Mutating a minibinder against a MEKHLA domain-containing protein

Our target is the MEKHLA domain-containing protein from Diacronema lutheri.

Target sequence: MLLRRALASVAGAIARPAEPAEANAYLLAHALLLDGSLRRLTGRCILPAGAQAEDARRLAADGDIVVVSHGVELPEPVFNYANRAARELWELEWDAFVRLPSSRSAEPVARSERQRLLDEVRAHGFIADYTGVRVSATGKRFRISEAVVWDVRDEHGVLHGQACTFERARVEPLDSSCP

Starting minibinder: RELTDAEKAGLAREAEEEVQRLLRQARAGRAASGDPPVTDEAEQRFRHLAEDALQLVIRELEQ

In silico complex, binder last:
């Protein structure tokens, strides 16, 4: 992997990230950051052991497993990764997705449930049974379930953001007029 | 094969040059779009990730 491509794959830390492509190794170094934190916290994975650029390409193009992440920007973190499954669910292309504050696609939860989620992630760095409602760019509501939400920390404990993964097959459309 | 100390130092200099280029590009882009500037904390996180990416490249070359 060329040095310029490797560095481009983490430039999302300071700029809107470019879409996964050969020129940035399909964001391999970012995907490894997400996967490494997930493995340390949960033992689960989104990449195979020893993953290379081809594995990052397959994750980026995956239509079945949703992976999103956002950074640590204030006042509202903005998405910095969304694979194909995520982009199809949110009905957003890459450029729009990485301009979206992560909170804007989420419906509010009850105060007590919000506190439970914050306490769980603070205590363990993740929650593996997250359920919530998201809203697509066209206003479609959908419920995600059994989602894993985790703090994205590097090997030195530096926080880079938060990520979420879930199975697209478990998504429930919330359309009261359509069977 | 193992890279020499000189080869690693050359890669580190090349990485620093590219880090500076990416930071200049990010700062210019944010200014042009009216986005908040790159904070010291964001730069520090980016430099952390850039060092890890450099080590990834070194390990790949040493295979």
């Amino acid at each position: 992997m060329l040095l310029r491509r490797a560095l481009a794959s983490v430039a999302g830390a300071i700029a809107r990230p470019a879409e996964p492509a050969e020129a940035n190794a399909y964001l391999l170094a970012h995907a490894l950051l997400l996967d490494g934190s997930l493995r340390r916290l949960t033992g689960r994975c989104i990449l195979p052991a020893g993953a290379q650029a081809e594995d990052a390409r397959r994750l980026a193009a995956d239509g079945d497993i949703v992976v999103v992440s956002h950074g640590v920007e204030l006042p509202e973190p903005v998405f910095n990764y969304a694979n194909r499954a995520a982009r199809e669910l949110w009905e957003l292309e890459w450029d729009a997705f990485v301009r979206l504050p992560s909170s804007r696609s989420a419906e509010p939860v009850a105060r007590s449930e919000r506190q439970r989620l914050l306490d769980e992630v603070r205590a363990h760095g993740f929650i593996a049974d997250y359920t919530g409602v998201r809203v697509s760019a066209t206003g479609k509501r959908f419920r995600i379930s059994e989602a894993v939400v985790w703090d994205v920390r590097d090997e030195h404990g530096v926080l880079h953001g938060q990520a979420c993964t879930f199975e697209r097959a478990r998504v429930e459309p919330l359309d009261s007029s359509c069977p | 094969r193992e890279l020499t100390d000189a080869e690693k130092a050359g890669l580190a200099r090349e990485a620093e040059e590219e880090v500076q280029r990416l930071l200049r590009q990010a700062r210019a882009g944010r200014a042009a779009s009216g986005d908040p500037p790159v904070t010291d904390e964001a730069e520090q996180r980016f430099r952390h990730l850039a060092e890890d990416a450099l080590q990834l490249v070194i390990r790949e070359l040493e295979q």

Every structure and outcome here comes from computational prediction, and none has been confirmed by experiment.

We begin with A42E. Ala42, in the binder's second helix, only grazes the target's Ala13 and Ile14. The mutation is predicted to be harmful, so the starting design remains our reference, the best design so far, on which each round builds. Glutamate makes no closer contact, and binder Leu49 loses its contact with target Leu33. A larger side chain may be awkward beside this nonpolar patch.

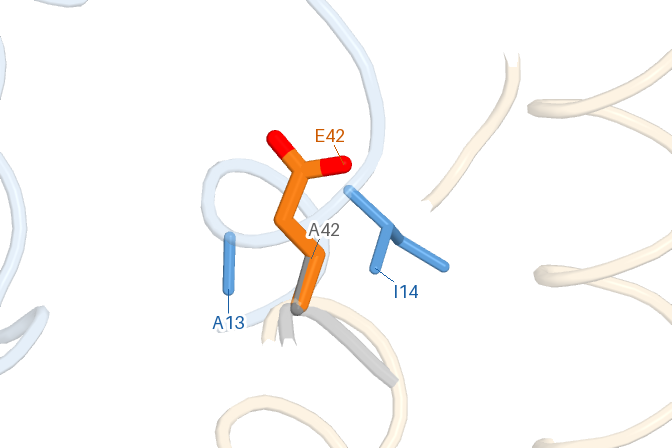
A42E beside target Ala13 and Ile14, with the old binder laid onto the new pose, the old side chain gray, the new one orange and target residues blue. The close-ups each come from a single predicted structure, whose polar contacts are dashed; the discussion ignores those that don't recur across predictions.

Next comes D35N, in the loop between the binder's helices, where Asp35 has no steady contact with the target. This is predicted to be very harmful. Asparagine finds no steady partner either, but the pose shifts: binder Arg45 leaves target Val72 and His160, and binder Phe46 leaves target Ala13. The negative charge may help position the loop, though the contacts do not show how.

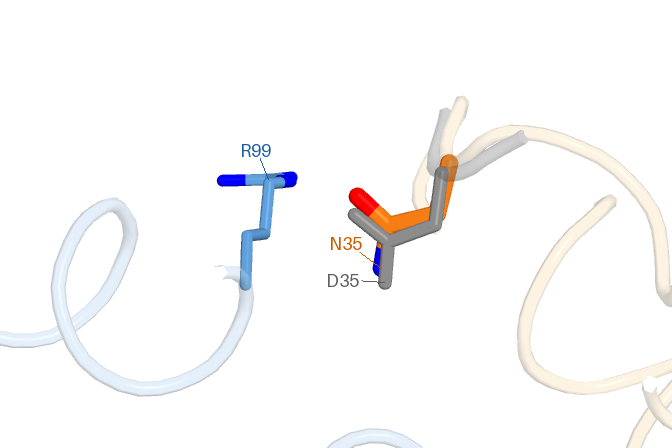
D35N with target Arg99, the old binder laid onto the new pose.

With A50P we change a second-helix alanine that lightly touches the target's Leu7 and Val10. The mutation is predicted to be severely harmful, and the binder can no longer be placed with confidence. Proline lacks the backbone hydrogen that a helix needs, and its ring may also crowd a spot suited to alanine.

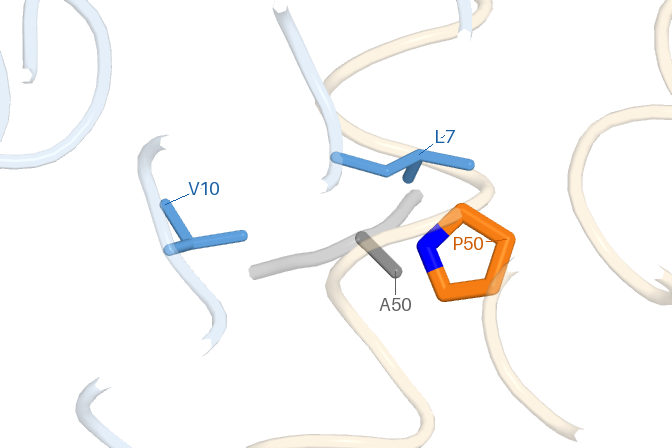
A50P near target Leu7 and Val10, the variant laid onto the earlier pose.

Now take G29E, in the binder's first helix. Gly29 makes no lasting contact with the target. The change is predicted to be helpful, and this design becomes the reference. Glu29 only brushes target Ala15, which hardly explains the gain. Glutamate favors a helix more than glycine does, so it may steady this part of the binder.

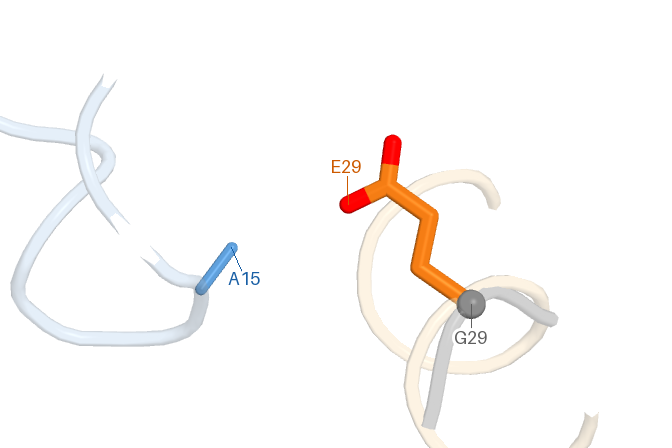
G29E beside target Ala15.

In round five, V57F replaces a second-helix valine that rests against the target's Leu3. It is predicted to be very harmful. The ring reaches target Met1 and Leu2 as well as Leu3, but the binder's Ala15 loses its own contact with Leu3. The bulkier residue probably disturbs the way both helices share that leucine, so touching more of the target need not mean a better fit.

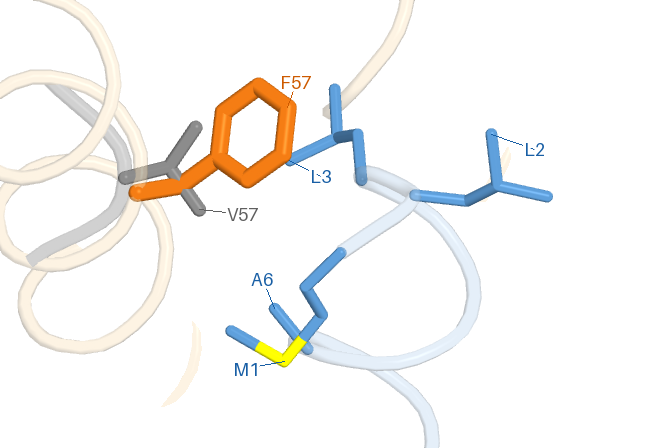
V57F with target Met1, Leu2, Leu3 and Ala6.

Back in the binder's loop, V38E alters a valine that lies against the target's Ile14. The predicted effect is strongly harmful, and no reliable pose emerges. A likely reason is that valine helps cover a greasy side chain, whereas a carboxylate would have to shed water there and get little in return.

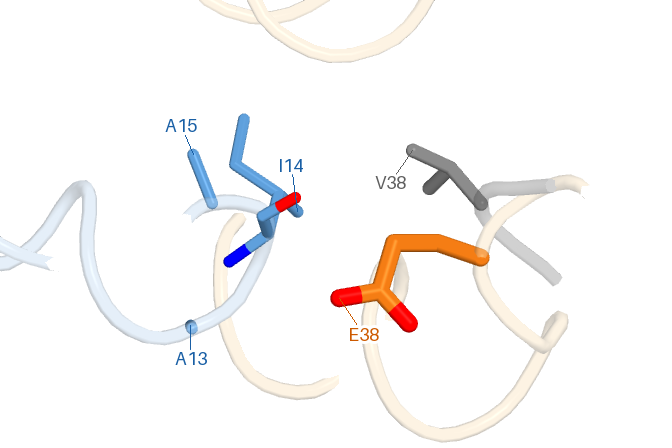
V38E near target Ala13, Ile14 and Ala15, the variant laid onto the earlier pose.

We turn to F46L in the second helix. The binder's Phe46 spreads over Val10, Ala11, Ala13 and Ile14 on a target helix. Leucine is predicted to be very harmful here, leaving the binder's placement uncertain. Since leucine is also hydrophobic, the patch seems to need something more specific, probably the breadth of a flat ring.

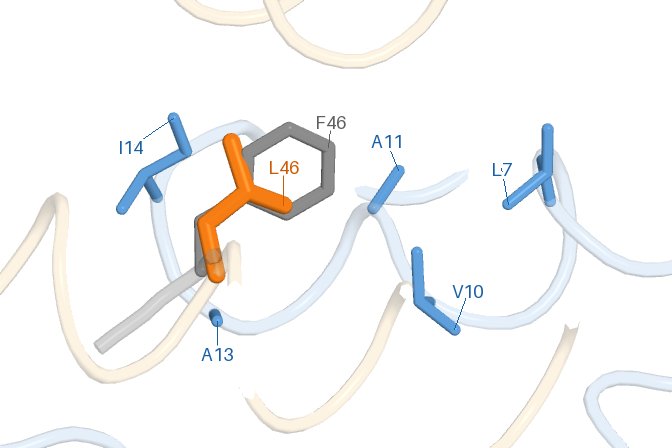
F46L with target Leu7, Val10, Ala11, Ala13 and Ile14.

Round eight is D35Y. In the current reference, this aspartate in the binder's loop just grazes the target's Arg16. The mutation is predicted to be strongly harmful. Tyrosine meets target Arg16, Pro17, Val78, Val98 and Arg99, and binder Leu22 and Val57 gain contacts too. However, binder Arg45, Phe46 and His48 lose target Val72, Ala13 and Val158, respectively. Both replacements of Asp35 remove its charge and cost second-helix contacts, which suggests that the acid helps seat the binder indirectly.

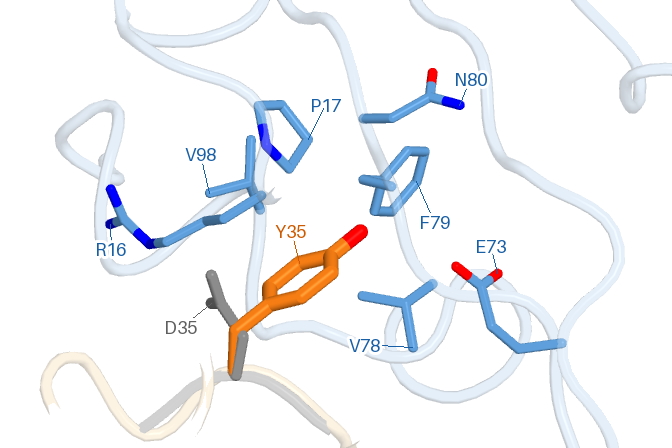
D35Y among target residues including Arg16, Pro17, Val78 and Val98, the old binder laid onto the new pose.

A42L returns us to the second-helix alanine at the edge of the target's Ala13 and Ile14. This mutation is predicted to be very harmful. Leucine leans on target Glu73, and although binder Leu22, Asp35 and Val57 pick up contacts, binder Phe46, Leu49 and Leu56 part from target Ala13, Leu33 and Leu32, respectively. With both a charged and a nonpolar replacement faring worse, size is the likely problem.

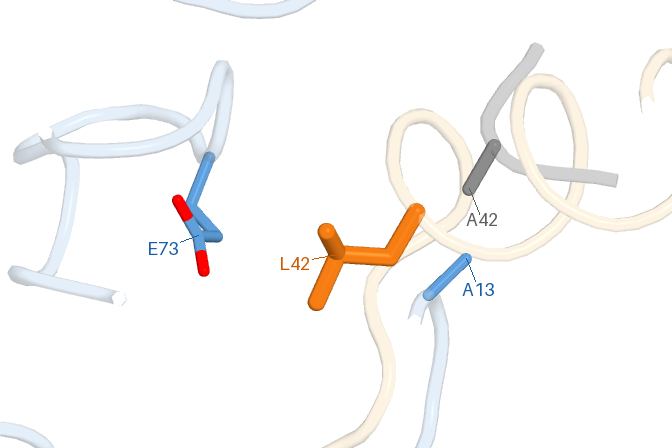
A42L with target Ala13 and Glu73.

What about L22D? Leu22, in the binder's first helix, sits against the target's Leu7. The swap is predicted to be harmless, coming out about level with the reference, so we keep leucine. Aspartate gives up the nonpolar contact and forms a salt bridge with target Arg4. One interaction plausibly pays for the other.

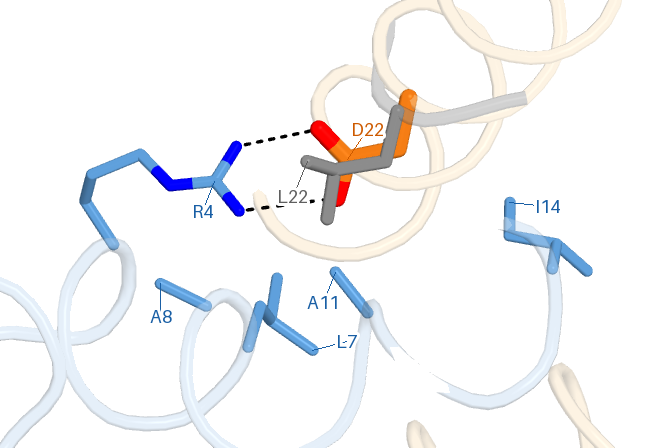
L22D with target Arg4, Leu7, Ala8, Ala11 and Ile14.

F46K puts lysine in place of the binder's ring over target Val10, Ala11, Ala13 and Ile14. It is predicted to be severely harmful, and the complex has no dependable arrangement. A flexible chain with a charged tip is presumably a poor cover for this nonpolar surface.

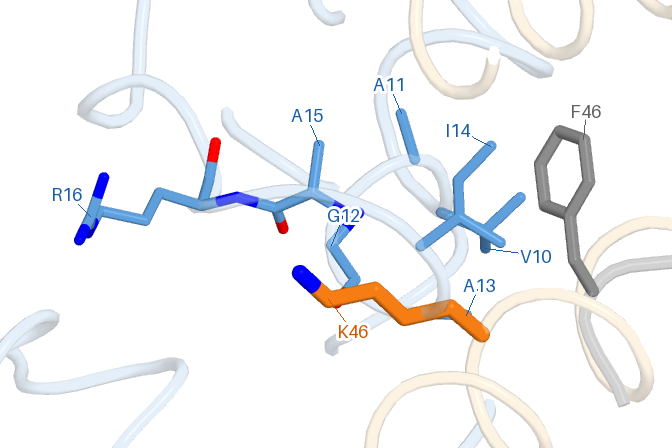
F46K along the target stretch from Val10 to Arg16, the variant laid onto the earlier pose.

In round twelve we have A15S, at an alanine in the binder's first helix that contacts the target's Leu3. Serine is predicted to be helpful, and it joins Glu29 in the reference. It keeps the contact with Leu3, while farther away binder His48 gains a hydrogen bond to target Asp154 and a contact with target His156. A subtle change in seating may be responsible, since the new hydroxyl shows no hydrogen bond of its own to the target.

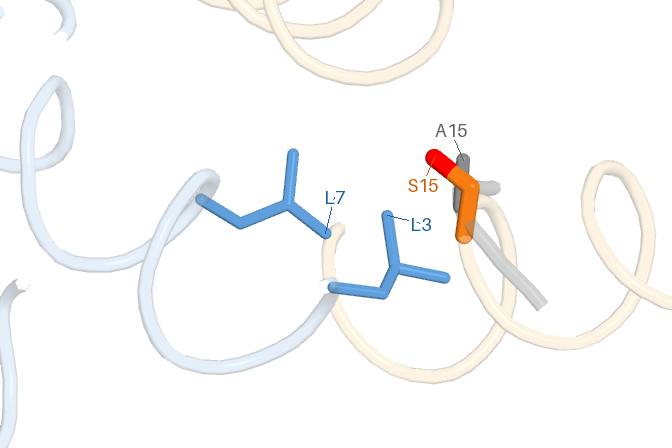
A15S beside target Leu3 and Leu7.

Farther along that helix, R30Y replaces a binder arginine that donates a hydrogen bond to the backbone of target Ile14. The change is predicted to be very harmful, with no trustworthy pose. Tyrosine can donate a hydrogen bond too, but its rigid ring probably cannot deliver it where the long, flexible arginine does.

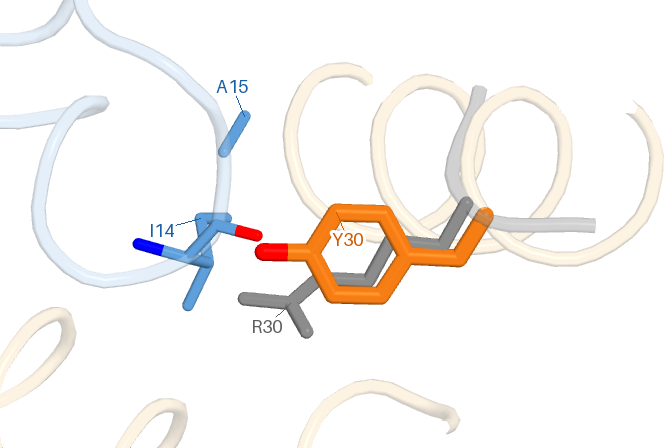
R30Y near target Ile14 and Ala15, the variant laid onto the earlier pose.

F46Y adds a hydroxyl to the binder ring that covers target Val10, Ala11, Ala13 and Ile14. This is predicted to be harmless but brings no clear gain, and phenylalanine stays. Tyrosine preserves those contacts and adds a hydrogen bond to the backbone of target Leu7. The shared ring seems to do the work, and the new bond may only repay the cost of taking the hydroxyl out of water.

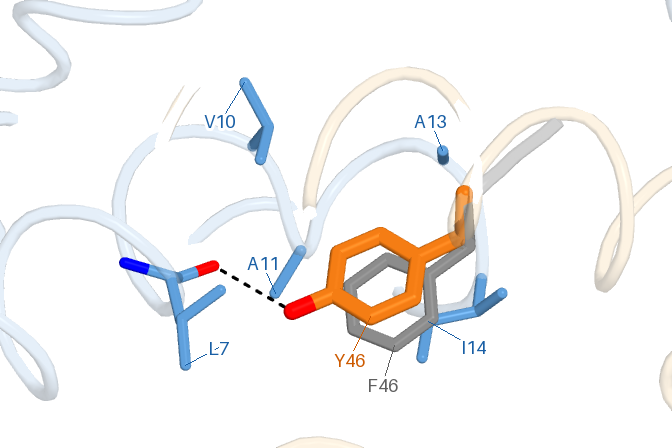
F46Y with target Leu7, Val10, Ala11, Ala13 and Ile14.

Now consider H48R in the binder's second helix, where His48 hydrogen-bonds to target Asp154 and rests on target His156. Arginine is predicted to be helpful, and we carry it forward. It retains His156 but loses the hydrogen bond, while binder Leu56 gains a contact with target Ala29. Its positive charge might ease the repulsion between binder Asp52 and target Asp154, although no salt bridge appears.

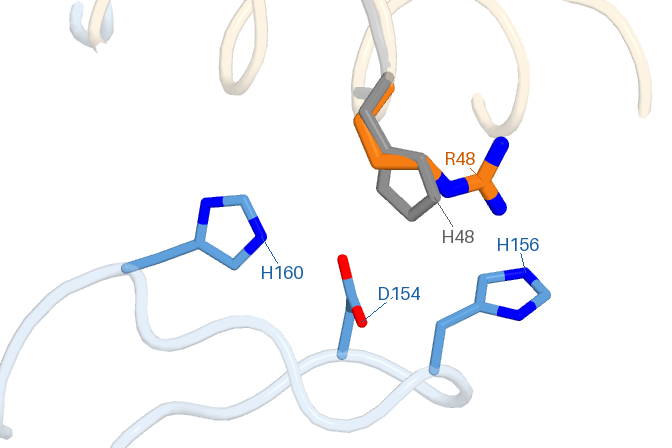
H48R with target Asp154, His156 and His160.

With F46H, a histidine ring replaces the binder's phenyl ring over target Val10, Ala11, Ala13 and Ile14. The mutation is predicted to be strongly harmful. Histidine keeps the other partners but misses Ala11, and binder Ser15, Leu22 and Val38 lose target Leu3, Leu7 and Ile14, respectively. Being aromatic is apparently not enough when the ring is smaller and more polar.

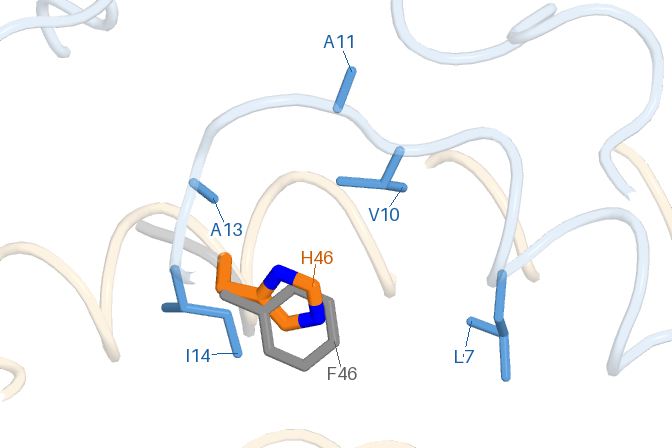
F46H with target Leu7, Val10, Ala11, Ala13 and Ile14.

E18D shortens a glutamate in the binder's first helix that lies along target Arg4 and Leu7 and forms a salt bridge with that arginine. The predicted effect is harmful. Aspartate keeps the salt bridge and the Leu7 contact but no longer nestles against Arg4, and binder Leu56 loses target Ala29. With the charge unchanged, the extra length of glutamate is probably what counts.

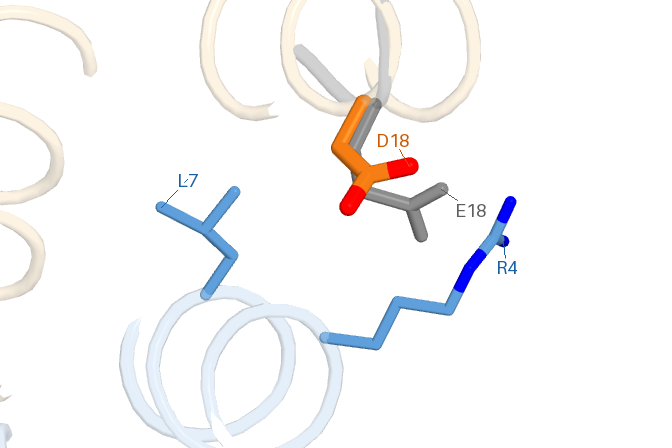
E18D beside target Arg4 and Leu7.

A50Y revisits the second-helix alanine that skims the target's Leu7 and Val10. Tyrosine is predicted to be very harmful, and the binder finds no convincing placement. There is probably too little room for a large ring so close to the target helix. Taken with the proline result, this suggests a need for a small, helix-friendly residue.

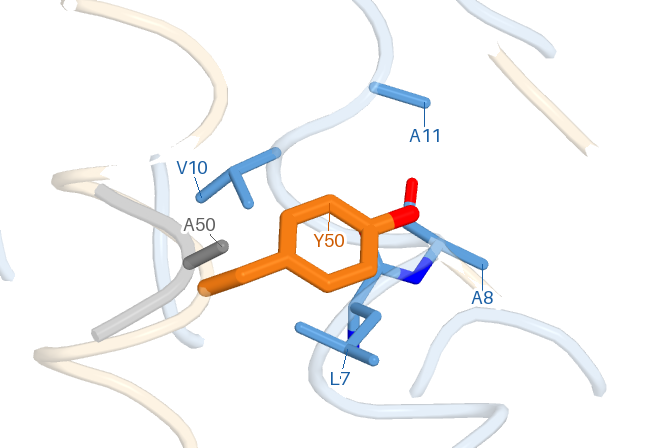
A50Y near target Leu7, Ala8, Val10 and Ala11, the variant laid onto the earlier pose.

The best design overall therefore carries G29E, A15S and H48R. It is predicted to be far better than the start, and its interface is modelled with confidence.

Final minibinder: RELTDAEKAGLARESEEEVQRLLRQARAERAASGDPPVTDEAEQRFRRLAEDALQLVIRELEQ

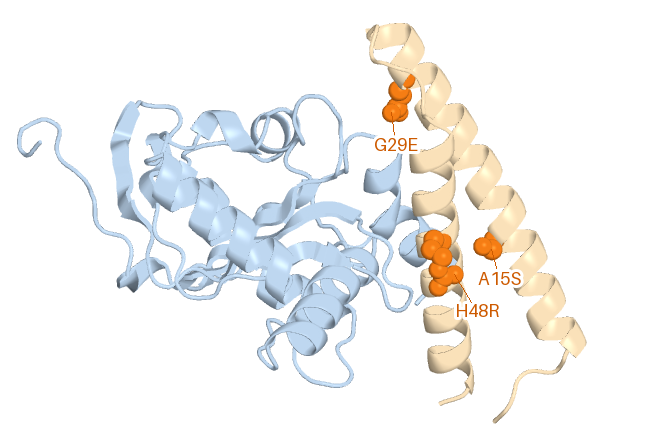
The whole final complex, with the target pale blue, the binder pale orange and the side chains changed by A15S, G29E and H48R as orange spheres.

So what does this target want? The predictions favor a binder that covers the nonpolar face of the target helix running from Leu3 to Ile14. At the center, binder position 46 needs a broad six-membered aromatic ring, phenylalanine or tyrosine. Around target Ile14, they favor a nonpolar valine at binder position 38 and an arginine at 30 to reach the backbone. Around target Leu3 and Arg4, they favor a compact valine at binder position 57, serine at 15 and the full length of glutamate at 18, while 22 accepts either leucine or a salt-bridging aspartate.

Toward the edges, the binder does best with glutamate at 29, aspartate at 35 and arginine at 48, the last facing target His156. The binder's Leu23, Ala26, Arg45, Leu49, Ala53, Leu56 and Glu60 also line the modelled interface, but their preferences are untested. The predictions argue against bulk at binder positions 42, 50 and 57, proline at 50, a negative charge at 38, removing the acid at 35, and trading the ring at 46 for leucine, lysine or histidine.